The target is a lysozyme from Pseudomonadota, and the sequence shown may be a single domain of the protein.

Target sequence: MTKEEANVAAFLKLIRFAEHHSDSDDVYFLLYGGKQRFLDTSKHPNQRIQAWGKESTAAGAYQILYPTWYEAWKKGIVTDFSKASQDKLAIEKLRSRHALGYVEQGDIDHAIPILRKEWTSLPGAAQSKMTMDEARTLFAKYLGEVAGRP

The site spans helices, strands and loops, mixing charged side chains with aromatic and other nonpolar surfaces. Facing it is a minibinder of 87 residues.

Starting binder: QPEPLSVGPEKELLELQFFKLQHEAEAKGTIITAEEFQRFFKNFRENYGSISDEELERLKREYAEMYQDELVEKGYKGFDLEKYLNQ

Predicted complex (target, then binder):
């Protein structure tokens, strides 16, 4: 694993923790609201769930909306909604927002302000409960973990 | 190399507002009509003029195709894609 790949993997874990307050792979199977699950990963579940006074199809580890998955599927970026496809969609969002280079270099101080528009759980967004100091600490922790993985 | 995904606060709002439109139609036991669909995108254009006409037409086509696929999956057989795309 290159340093760039490790930085991206660690940042993806940071997003998942910001969204779900969990390090478990179970988050890949959560519907909006975090109280219901989906089983079929051959496609995005497209379930409109009511939570917090809102309706959303957000699903999985990065809370991806159905129209966002549909666009990627039509473009051939993904063919399903597996764990690997969810990760790929998150990486494509980093690229499309022009933040992938910052993440690859471990520069989360520049990446996070760009990306909190996509994930409002990231530091500085209105709904965030994570501070920038917490994000730096978690990123360093996750980077150590992914560099040690078999 | 596939084209990058569409991004921006306008795209996020479009997705949310389209869900509202779908919910309203379903609550009445109907589908979004071609006229309602076209009015939705016209109103969106008027409120978010920073989107280029080309990007808006691309999004309109993607949403019409997405909606068609959803309706076909639910057994609807009368969807006329070109009616949804024409002004």
């Amino acid at each position: 694993m290159t340093k760039e790949e490790a930085n991206v993997a660690a940042f993806l874990k940071l997003i998942r923790f910001a969204e779900h307050h969990s390090d478990s792979d179970d988050v890949y199977f959560l519907l909006y609201g975090g109280k219901q699950r989906f089983l079929d990963t051959s496609k995005h579940p497209n379930q409109r769930i009511q939570a917090w006074g809102k309706e959303s199809t957000a699903a999985g580890a990065y809370q991806i909306l159905y129209p966002t998955w549909y666009e990627a599927w039509k473009k051939g970026i993904v063919t399903d909604f597996s764990k690997a496809s969810q990760d790929k969609l998150a990486i494509e969002k980093l690229r499309s927002r022009h933040a992938l280079g910052y993440v690859e270099q471990g520069d989360i101080d520049h990446a996070i302000p760009i990306l909190r528009k996509e994930w409002t759980s990231l530091p500085g967004a209105a709904q965030s409960k994570m501070t920038m100091d917490e994000a730096r600490t978690l990123f360093a922790k996750y980077l150590g973990e992914v560099a040690g993985r078999p | 190399q596939p084209e990058p995904l569409s991004v921006g606060p306008e795209k996020e709002l479009l997705e949310l507002q389209f869900f509202k439109l779908q919910h309203e139609a379903e609550a009445k036991g109907t589908i979004i009509t071609a006229e309602e669909f076209q009015r939705f995108f016209k109103n969106f254009r008027e409120n978010y003029g920073s989107i280029s006409d080309e990007e808006l037409e691309r999004l309109k086509r993607e949403y019409a195709e997405m909606y068609q696929d959803e309706l076909v999956e639910k057994g609807y057989k009368g969807f006329d894609l070109e009616k949804y795309l024409n002004q």

Every structure and outcome here reflects how a computational model sees the interface, and none comes from an experiment. Each step makes one substitution in the template, meaning the best binder so far.

## Step 1: P9Y

What does P9Y do in the binder's N-terminal loop?

Prediction: Binding is predicted to weaken greatly, so the template keeps Pro9. The proline only grazes the target's Arg97, yet the tyrosine variant cannot be placed reliably. Proline may matter more for shaping the loop than for that contact.

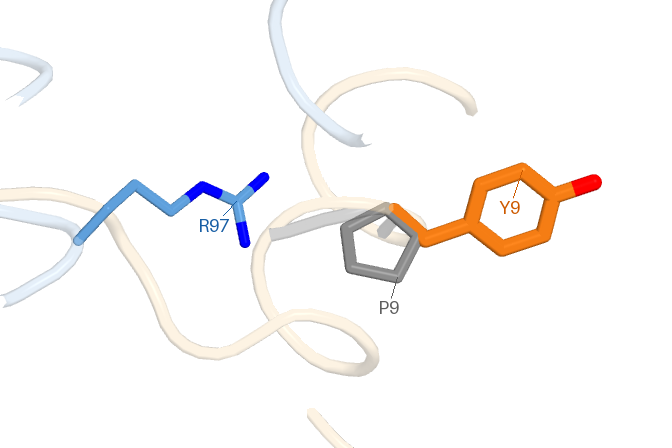
P9Y overlaid on the template's pose near target Arg97, with the old side chain gray, the new one orange and the target's residues blue. Throughout, dashed lines are the polar contacts of just the one model drawn; the discussion ignores those that don't recur across predictions.

## Step 2: V7P

How does V7P, in the same loop, fare?

Prediction: It is predicted to weaken binding and is dropped. Binder Val7 rests against the target's Ser96 and Arg97, whereas the proline variant's placement is uncertain. Proline may bend the backbone away from that fit.

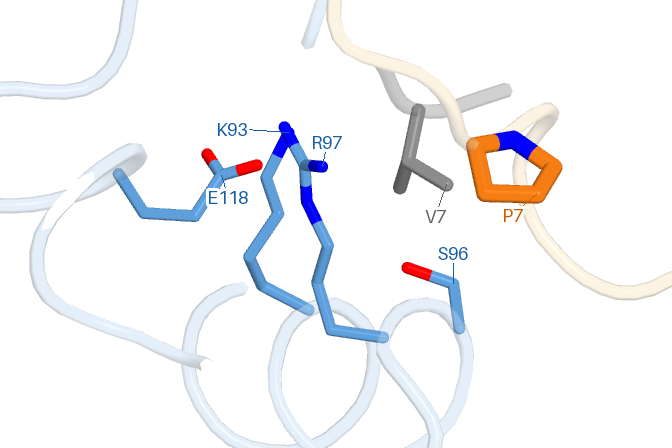
V7P beside target Lys93, Ser96, Arg97 and Glu118.

## Step 3: E26S

What happens when E26S removes a charge from the binder's first helix?

Prediction: Predicted binding holds level, and the template stays. Binder Glu26 forms a salt bridge with target Arg48 that serine cannot keep. Among other small rearrangements, binder Gln22 gains a hydrogen bond to that arginine, which may compensate.

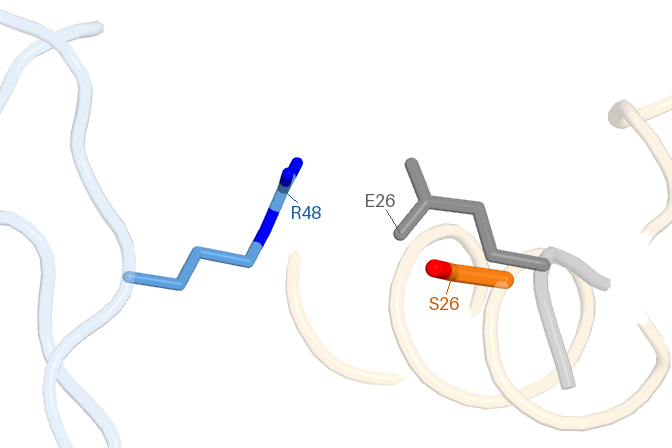
E26S with target Arg48.

## Step 4: E3W

Does E3W, near the binder's N-terminus, make a difference?

Prediction: Binding is expected to stay about the same, so Glu3 remains. Both side chains lie against the target's Lys75, and the large ring finds no new partner.

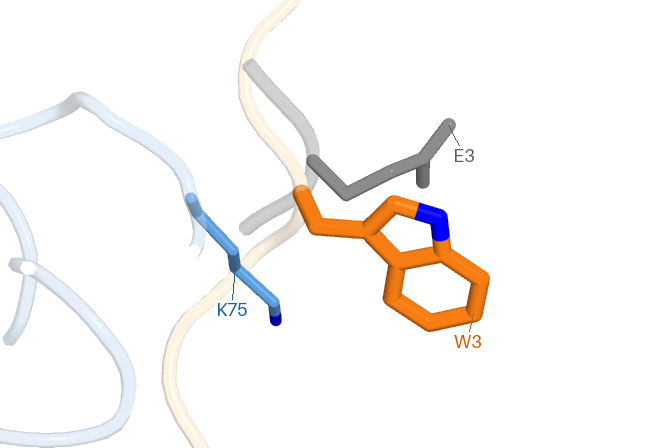
E3W next to target Lys75.

## Step 5: S6K

What follows from S6K in the binder's loop?

Prediction: The substitution is predicted to weaken binding and is set aside. Binder Ser6 hydrogen-bonds to target Glu71 through both backbone and side chain. Lysine could in principle pair with that acid, but the variant has no dependable pose, suggesting that a long charged chain cannot replace the short hydroxyl.

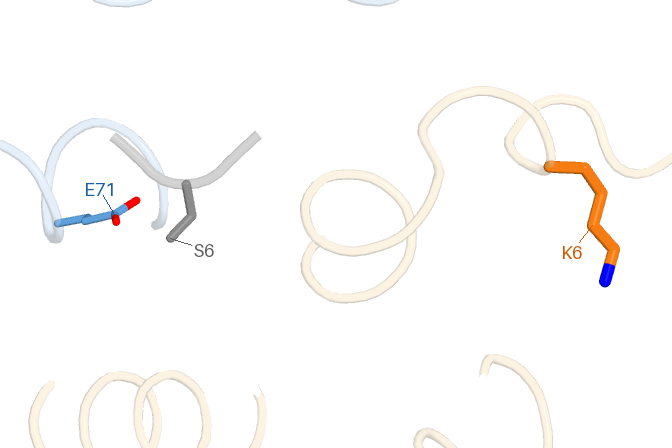
S6K overlaid on the template's pose, with target Glu71.

## Step 6: H23D

How does H23D in the first helix affect the interface?

Prediction: It is predicted to strengthen binding greatly, and this variant becomes the template. Binder His23 only brushes target Glu55, while Asp23 forms a salt bridge with target Arg48. That pairing probably outweighs having the like-charged Glu55 nearby.

Target Arg48 also loses its bridge to binder Glu26 and is no longer close to the positive binder Lys74. The binder's Glu15 moves its packing from target Leu65 to Thr57, and binder Phe19 gains contact with target Glu55.

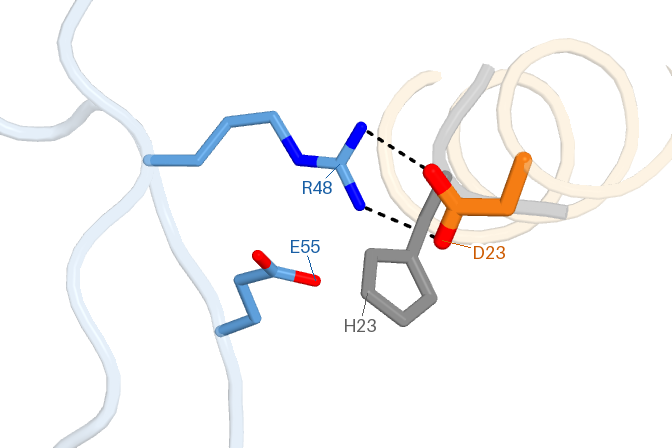
H23D with target Arg48 and Glu55.

## Step 7: F19R

What if F19R trades a ring for a charge in the first helix?

Prediction: Much weaker binding is predicted, and Phe19 stays. The ring packs against the target's Arg48, Glu55 and Thr57, but arginine retains only the Arg48 contact. This patch appears to suit a broad nonpolar face.

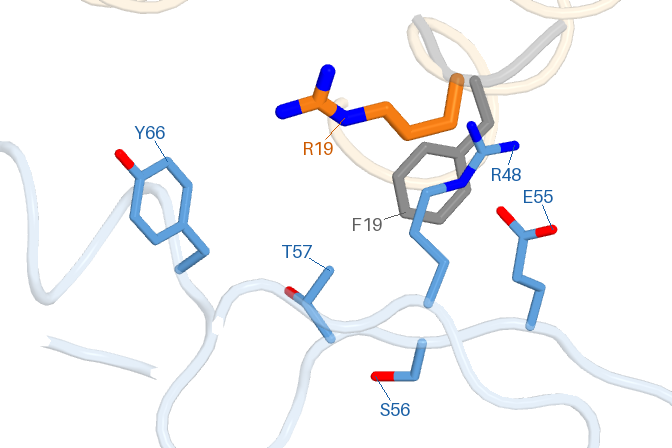
F19R among target Arg48, Glu55, Ser56, Thr57 and Tyr66.

## Step 8: S6A

How does the binder's loop respond to S6A?

Prediction: Binding is predicted to weaken sharply, so the template is unchanged. Alanine lacks the hydroxyl that binder Ser6 offers target Glu71, and the variant's position on the target is unclear. Together with S6K, this points to a need for that hydrogen bond.

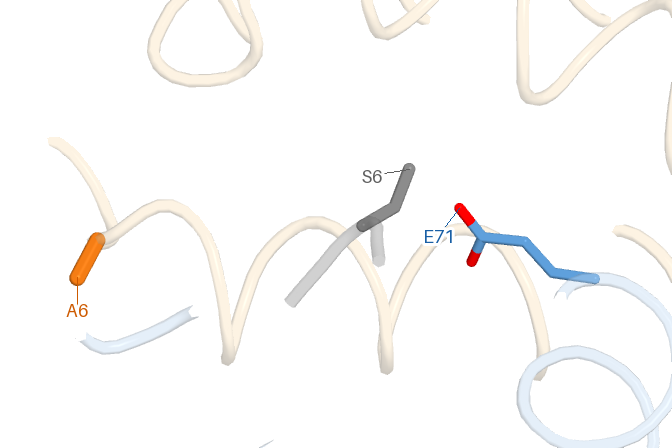
S6A overlaid on the template's pose beside target Glu71.

## Step 9: F19G

What comes of removing the side chain altogether with F19G?

Prediction: This is predicted to weaken binding greatly and is not kept. Glycine has nothing to lay against the target's Arg48, Glu55 and Thr57, and no convincing arrangement emerges. Lost packing is the likely cause, as with F19R, and glycine may also loosen the helix.

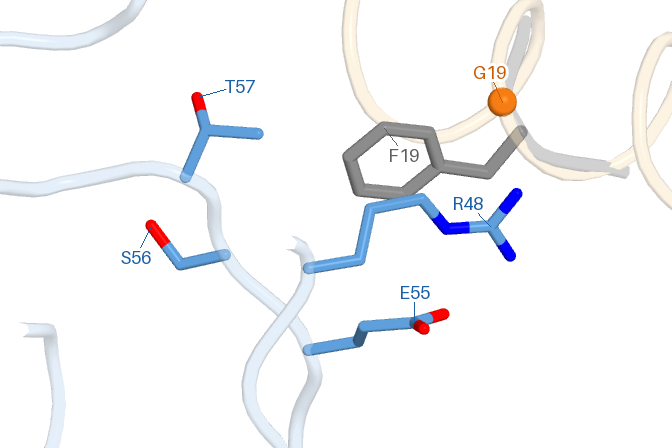
F19G overlaid on the template's pose, with target Arg48, Glu55, Ser56 and Thr57.

## Step 10: L16R

What is the effect of L16R, a helical turn from binder Phe19?

Prediction: Binding is predicted to strengthen, and Arg16 joins Asp23 in the template. Leucine scarcely reaches target Glu55, whereas arginine packs against both target Lys54 and Glu55. The added reach may help despite the lysine's like charge, though this comparison alone does not establish the cause.

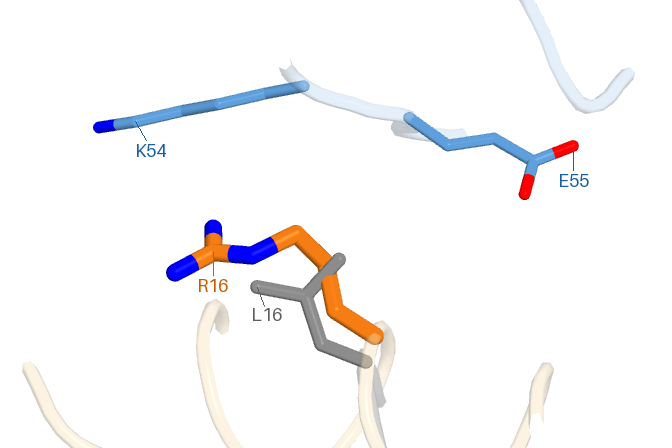
L16R with target Lys54 and Glu55.

## Step 11: G8W

What does G8W do to the binder's loop?

Prediction: A large loss of binding is predicted, so Gly8 is retained. Its backbone hydrogen-bonds to target Glu118, while the tryptophan variant has no well-defined placement. The loop may need glycine's small size or its unusual backbone angles.

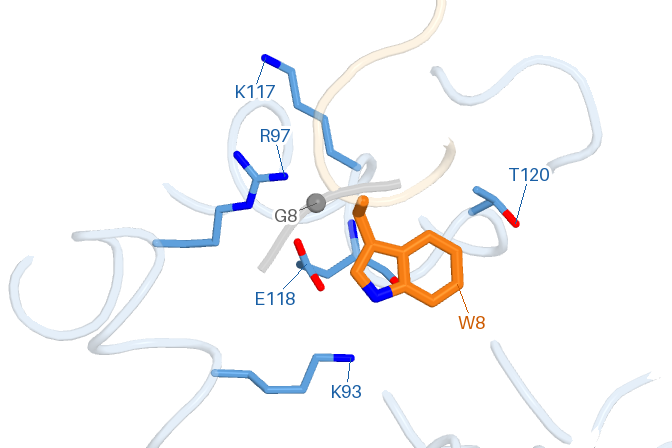
G8W overlaid on the template's pose near target Lys93, Arg97, Lys117, Glu118 and Thr120.

## Step 12: P9W

How does P9W fare at the neighboring position?

Prediction: It is predicted to weaken binding severely and is discarded. Binder Pro9 lightly touches the target's Arg97 and Lys117, and with tryptophan the pose becomes unreliable. Both aromatic replacements remove proline's backbone restraint and add bulk, and either change could be responsible.

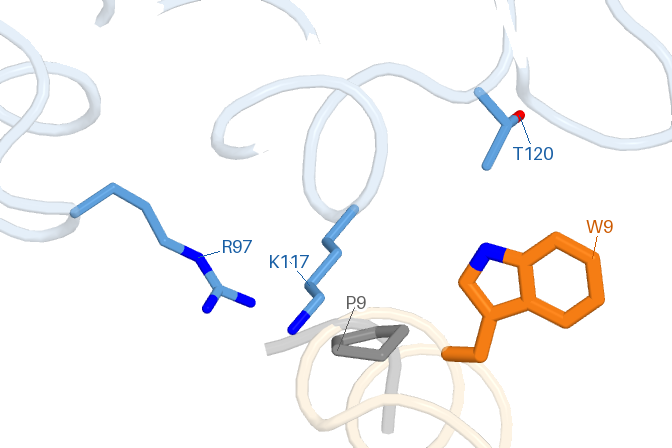
P9W overlaid on the template's pose, with target Arg97, Lys117 and Thr120.

## Step 13: R16Q

What happens when R16Q makes binder position 16 neutral?

Prediction: Little change in binding is predicted, and the template keeps Arg16. Glutamine only skims the target's Lys54 and Glu55, and binder Glu12 loses contact with target Leu65. Relief from repulsion by target Lys54 may offset the reduced packing, so a positive charge seems unnecessary here.

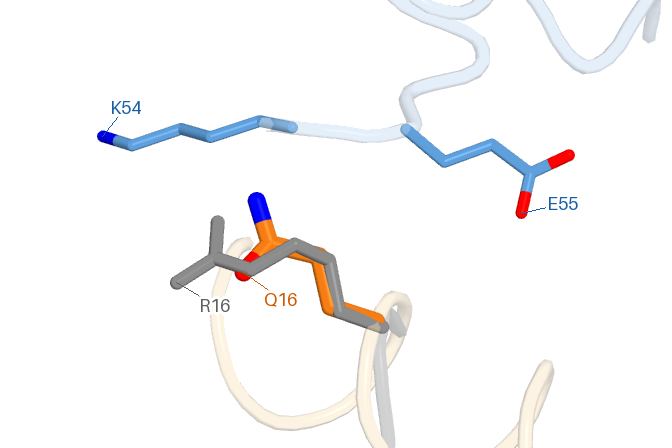
R16Q beside target Lys54 and Glu55.

## Step 14: E62T

What does E62T change in the binder's third helix?

Prediction: The substitution is predicted to strengthen binding and enters the template. Binder Glu62 lies against target Pro67 and Tyr70 but sits close to the negative target Glu71. Threonine keeps the Pro67 contact without that charge, which plausibly explains the gain.

The binder also shifts. Its Arg58 bridges to target Glu71 and its Pro9 meets target Thr120, although its Lys11 approaches the like-charged target Arg97. Binder Pro4 loses a backbone hydrogen bond to target Lys75, and binder Leu5 leaves target Glu71 and Ala72.

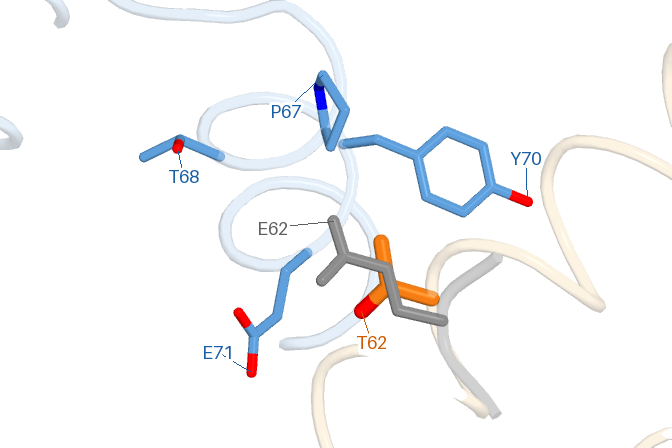
E62T with target Pro67, Thr68, Tyr70 and Glu71.

## Step 15: R16K

How does R16K, exchanging one positive side chain for another, compare?

Prediction: Binding is predicted to weaken, so Arg16 stays. Arginine packs against target Lys54 and Glu55, while lysine makes only glancing contact with Glu55. The pose shifts and binder Arg58 loses its bridge to target Glu71, though binder Lys11 moves clear of target Arg97. Since glutamine also makes little contact yet is tolerated, the lost bridge may matter more than the local packing.

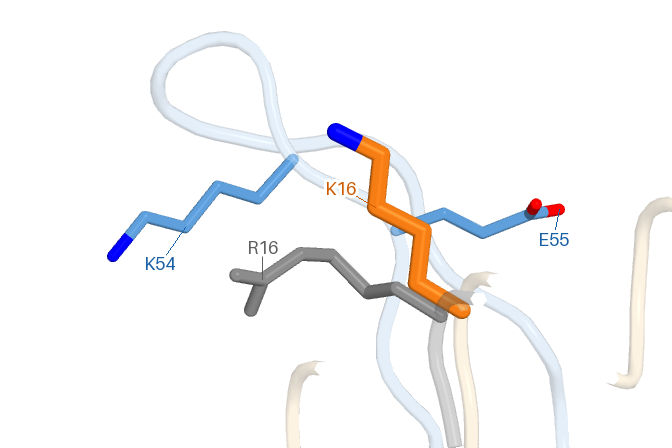
R16K near target Lys54 and Glu55.

## Step 16: Q68R

Does Q68R in the third helix alter anything?

Prediction: Computed binding is essentially unchanged, and the template stands. Binder Gln68 has no consistent partner on the target. Arginine comes near the like-charged target Lys74, with no evident cost.

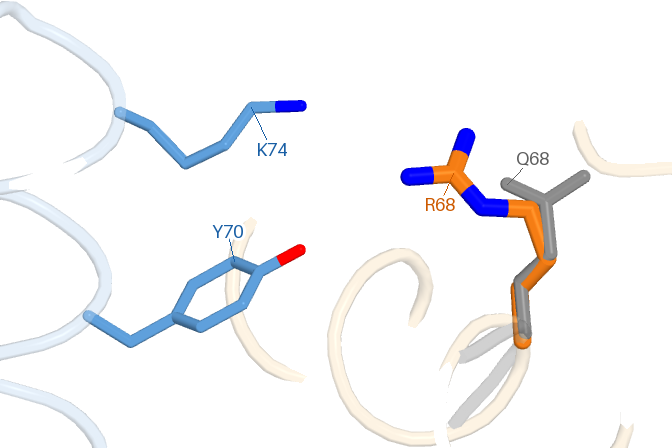
Q68R with target Tyr70 and Lys74.

## Step 17: E12S

What results from E12S, early in the first helix?

Prediction: It is predicted to weaken binding greatly, so Glu12 remains. The glutamate rests against target Leu65, and the serine variant cannot be positioned with confidence. That modest contact does not by itself explain so large an effect.

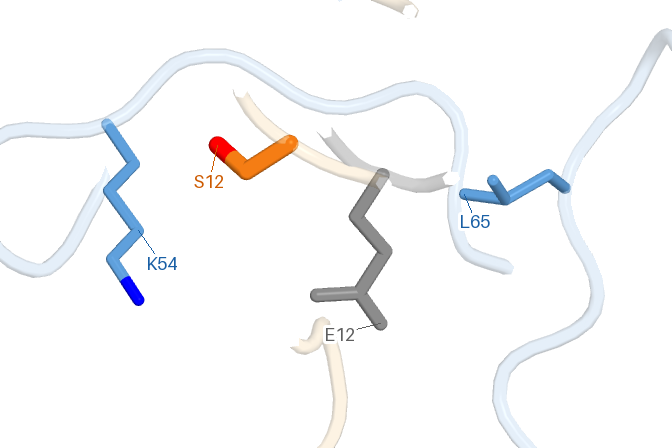
E12S overlaid on the template's pose near target Lys54 and Leu65.

## Step 18: V72E

What if V72E adds an acid to the third helix?

Prediction: Binding is predicted to remain much the same, and the substitution is not carried forward. Neither valine nor glutamate makes lasting contact with the target, which fits a position outside the interface.

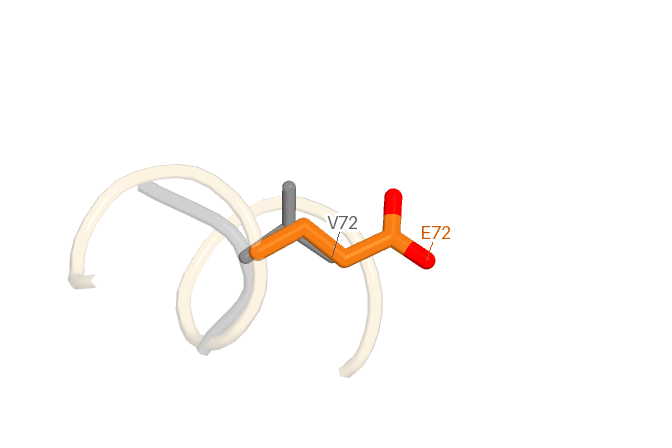
V72E, with no target residue close enough to draw.

## Step 19: E3N

How does E3N, back near the binder's N-terminus, fare?

Prediction: No appreciable change in binding is expected, so the template keeps Glu3. The glutamate now lies against target Trp52, while asparagine meets target Gln127 instead. As with E3W, this position seems to care little which side chain it carries.

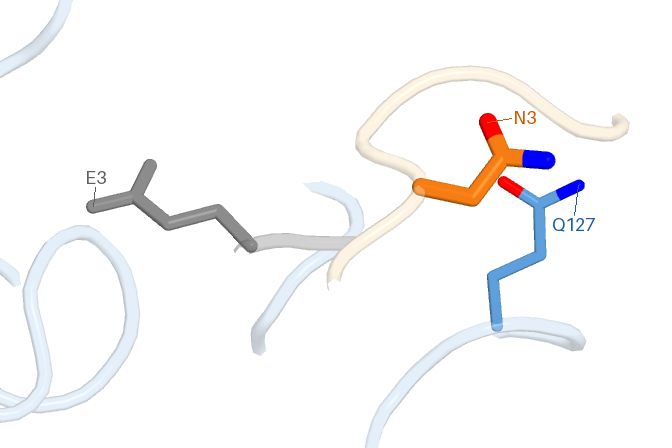
E3N near target Gln127, with the template overlaid on the variant's pose.

## The resulting design

The best design overall is the template from step 14, carrying H23D, L16R and E62T. It is predicted to bind far more strongly than the starting binder, and its interface is modelled with confidence.

Final binder: QPEPLSVGPEKELLERQFFKLQDEAEAKGTIITAEEFQRFFKNFRENYGSISDEELERLKRTYAEMYQDELVEKGYKGFDLEKYLNQ

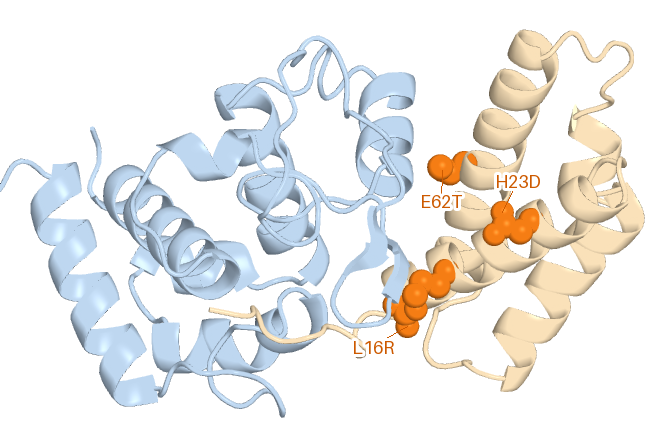
The whole final complex, with the target pale blue, the binder pale orange and side chains that differ from the start as orange spheres.

## What does this target want from a binder?

The predictions favor an interface carried by the binder's first and third helices. On the first, they favor a short acid at position 23 to pair with target Arg48, and phenylalanine at 19 to cover target Arg48, Glu55 and Thr57. Binder Glu12 is worth keeping beside target Leu65. At binder position 16, arginine is preferred to leucine or lysine, while glutamine does about as well. Binder Glu15 hydrogen-bonds to target Thr57, though no substitution tests it.

On the third helix, the predictions favor neutral threonine over glutamate at position 62, beside target Pro67 and Glu71. In the model, binder Arg58 bridges to that Glu71, binder Tyr63 and Met66 pack around target Pro67, and binder Asp69 hydrogen-bonds to target Tyr70. These contacts are also untested by substitution.

The predictions also favor keeping the binder's Ser6, Val7, Gly8 and Pro9, even though this loop makes little direct contact in the final model. The changes tried at binder positions 3, 26, 68 and 72 make little difference. What to avoid, on this computed evidence, is adding bulk or a new proline within positions 6 to 9, removing the Ser6 hydroxyl or the Phe19 ring, shortening Glu12 to serine, and placing an acid next to the target's Glu71.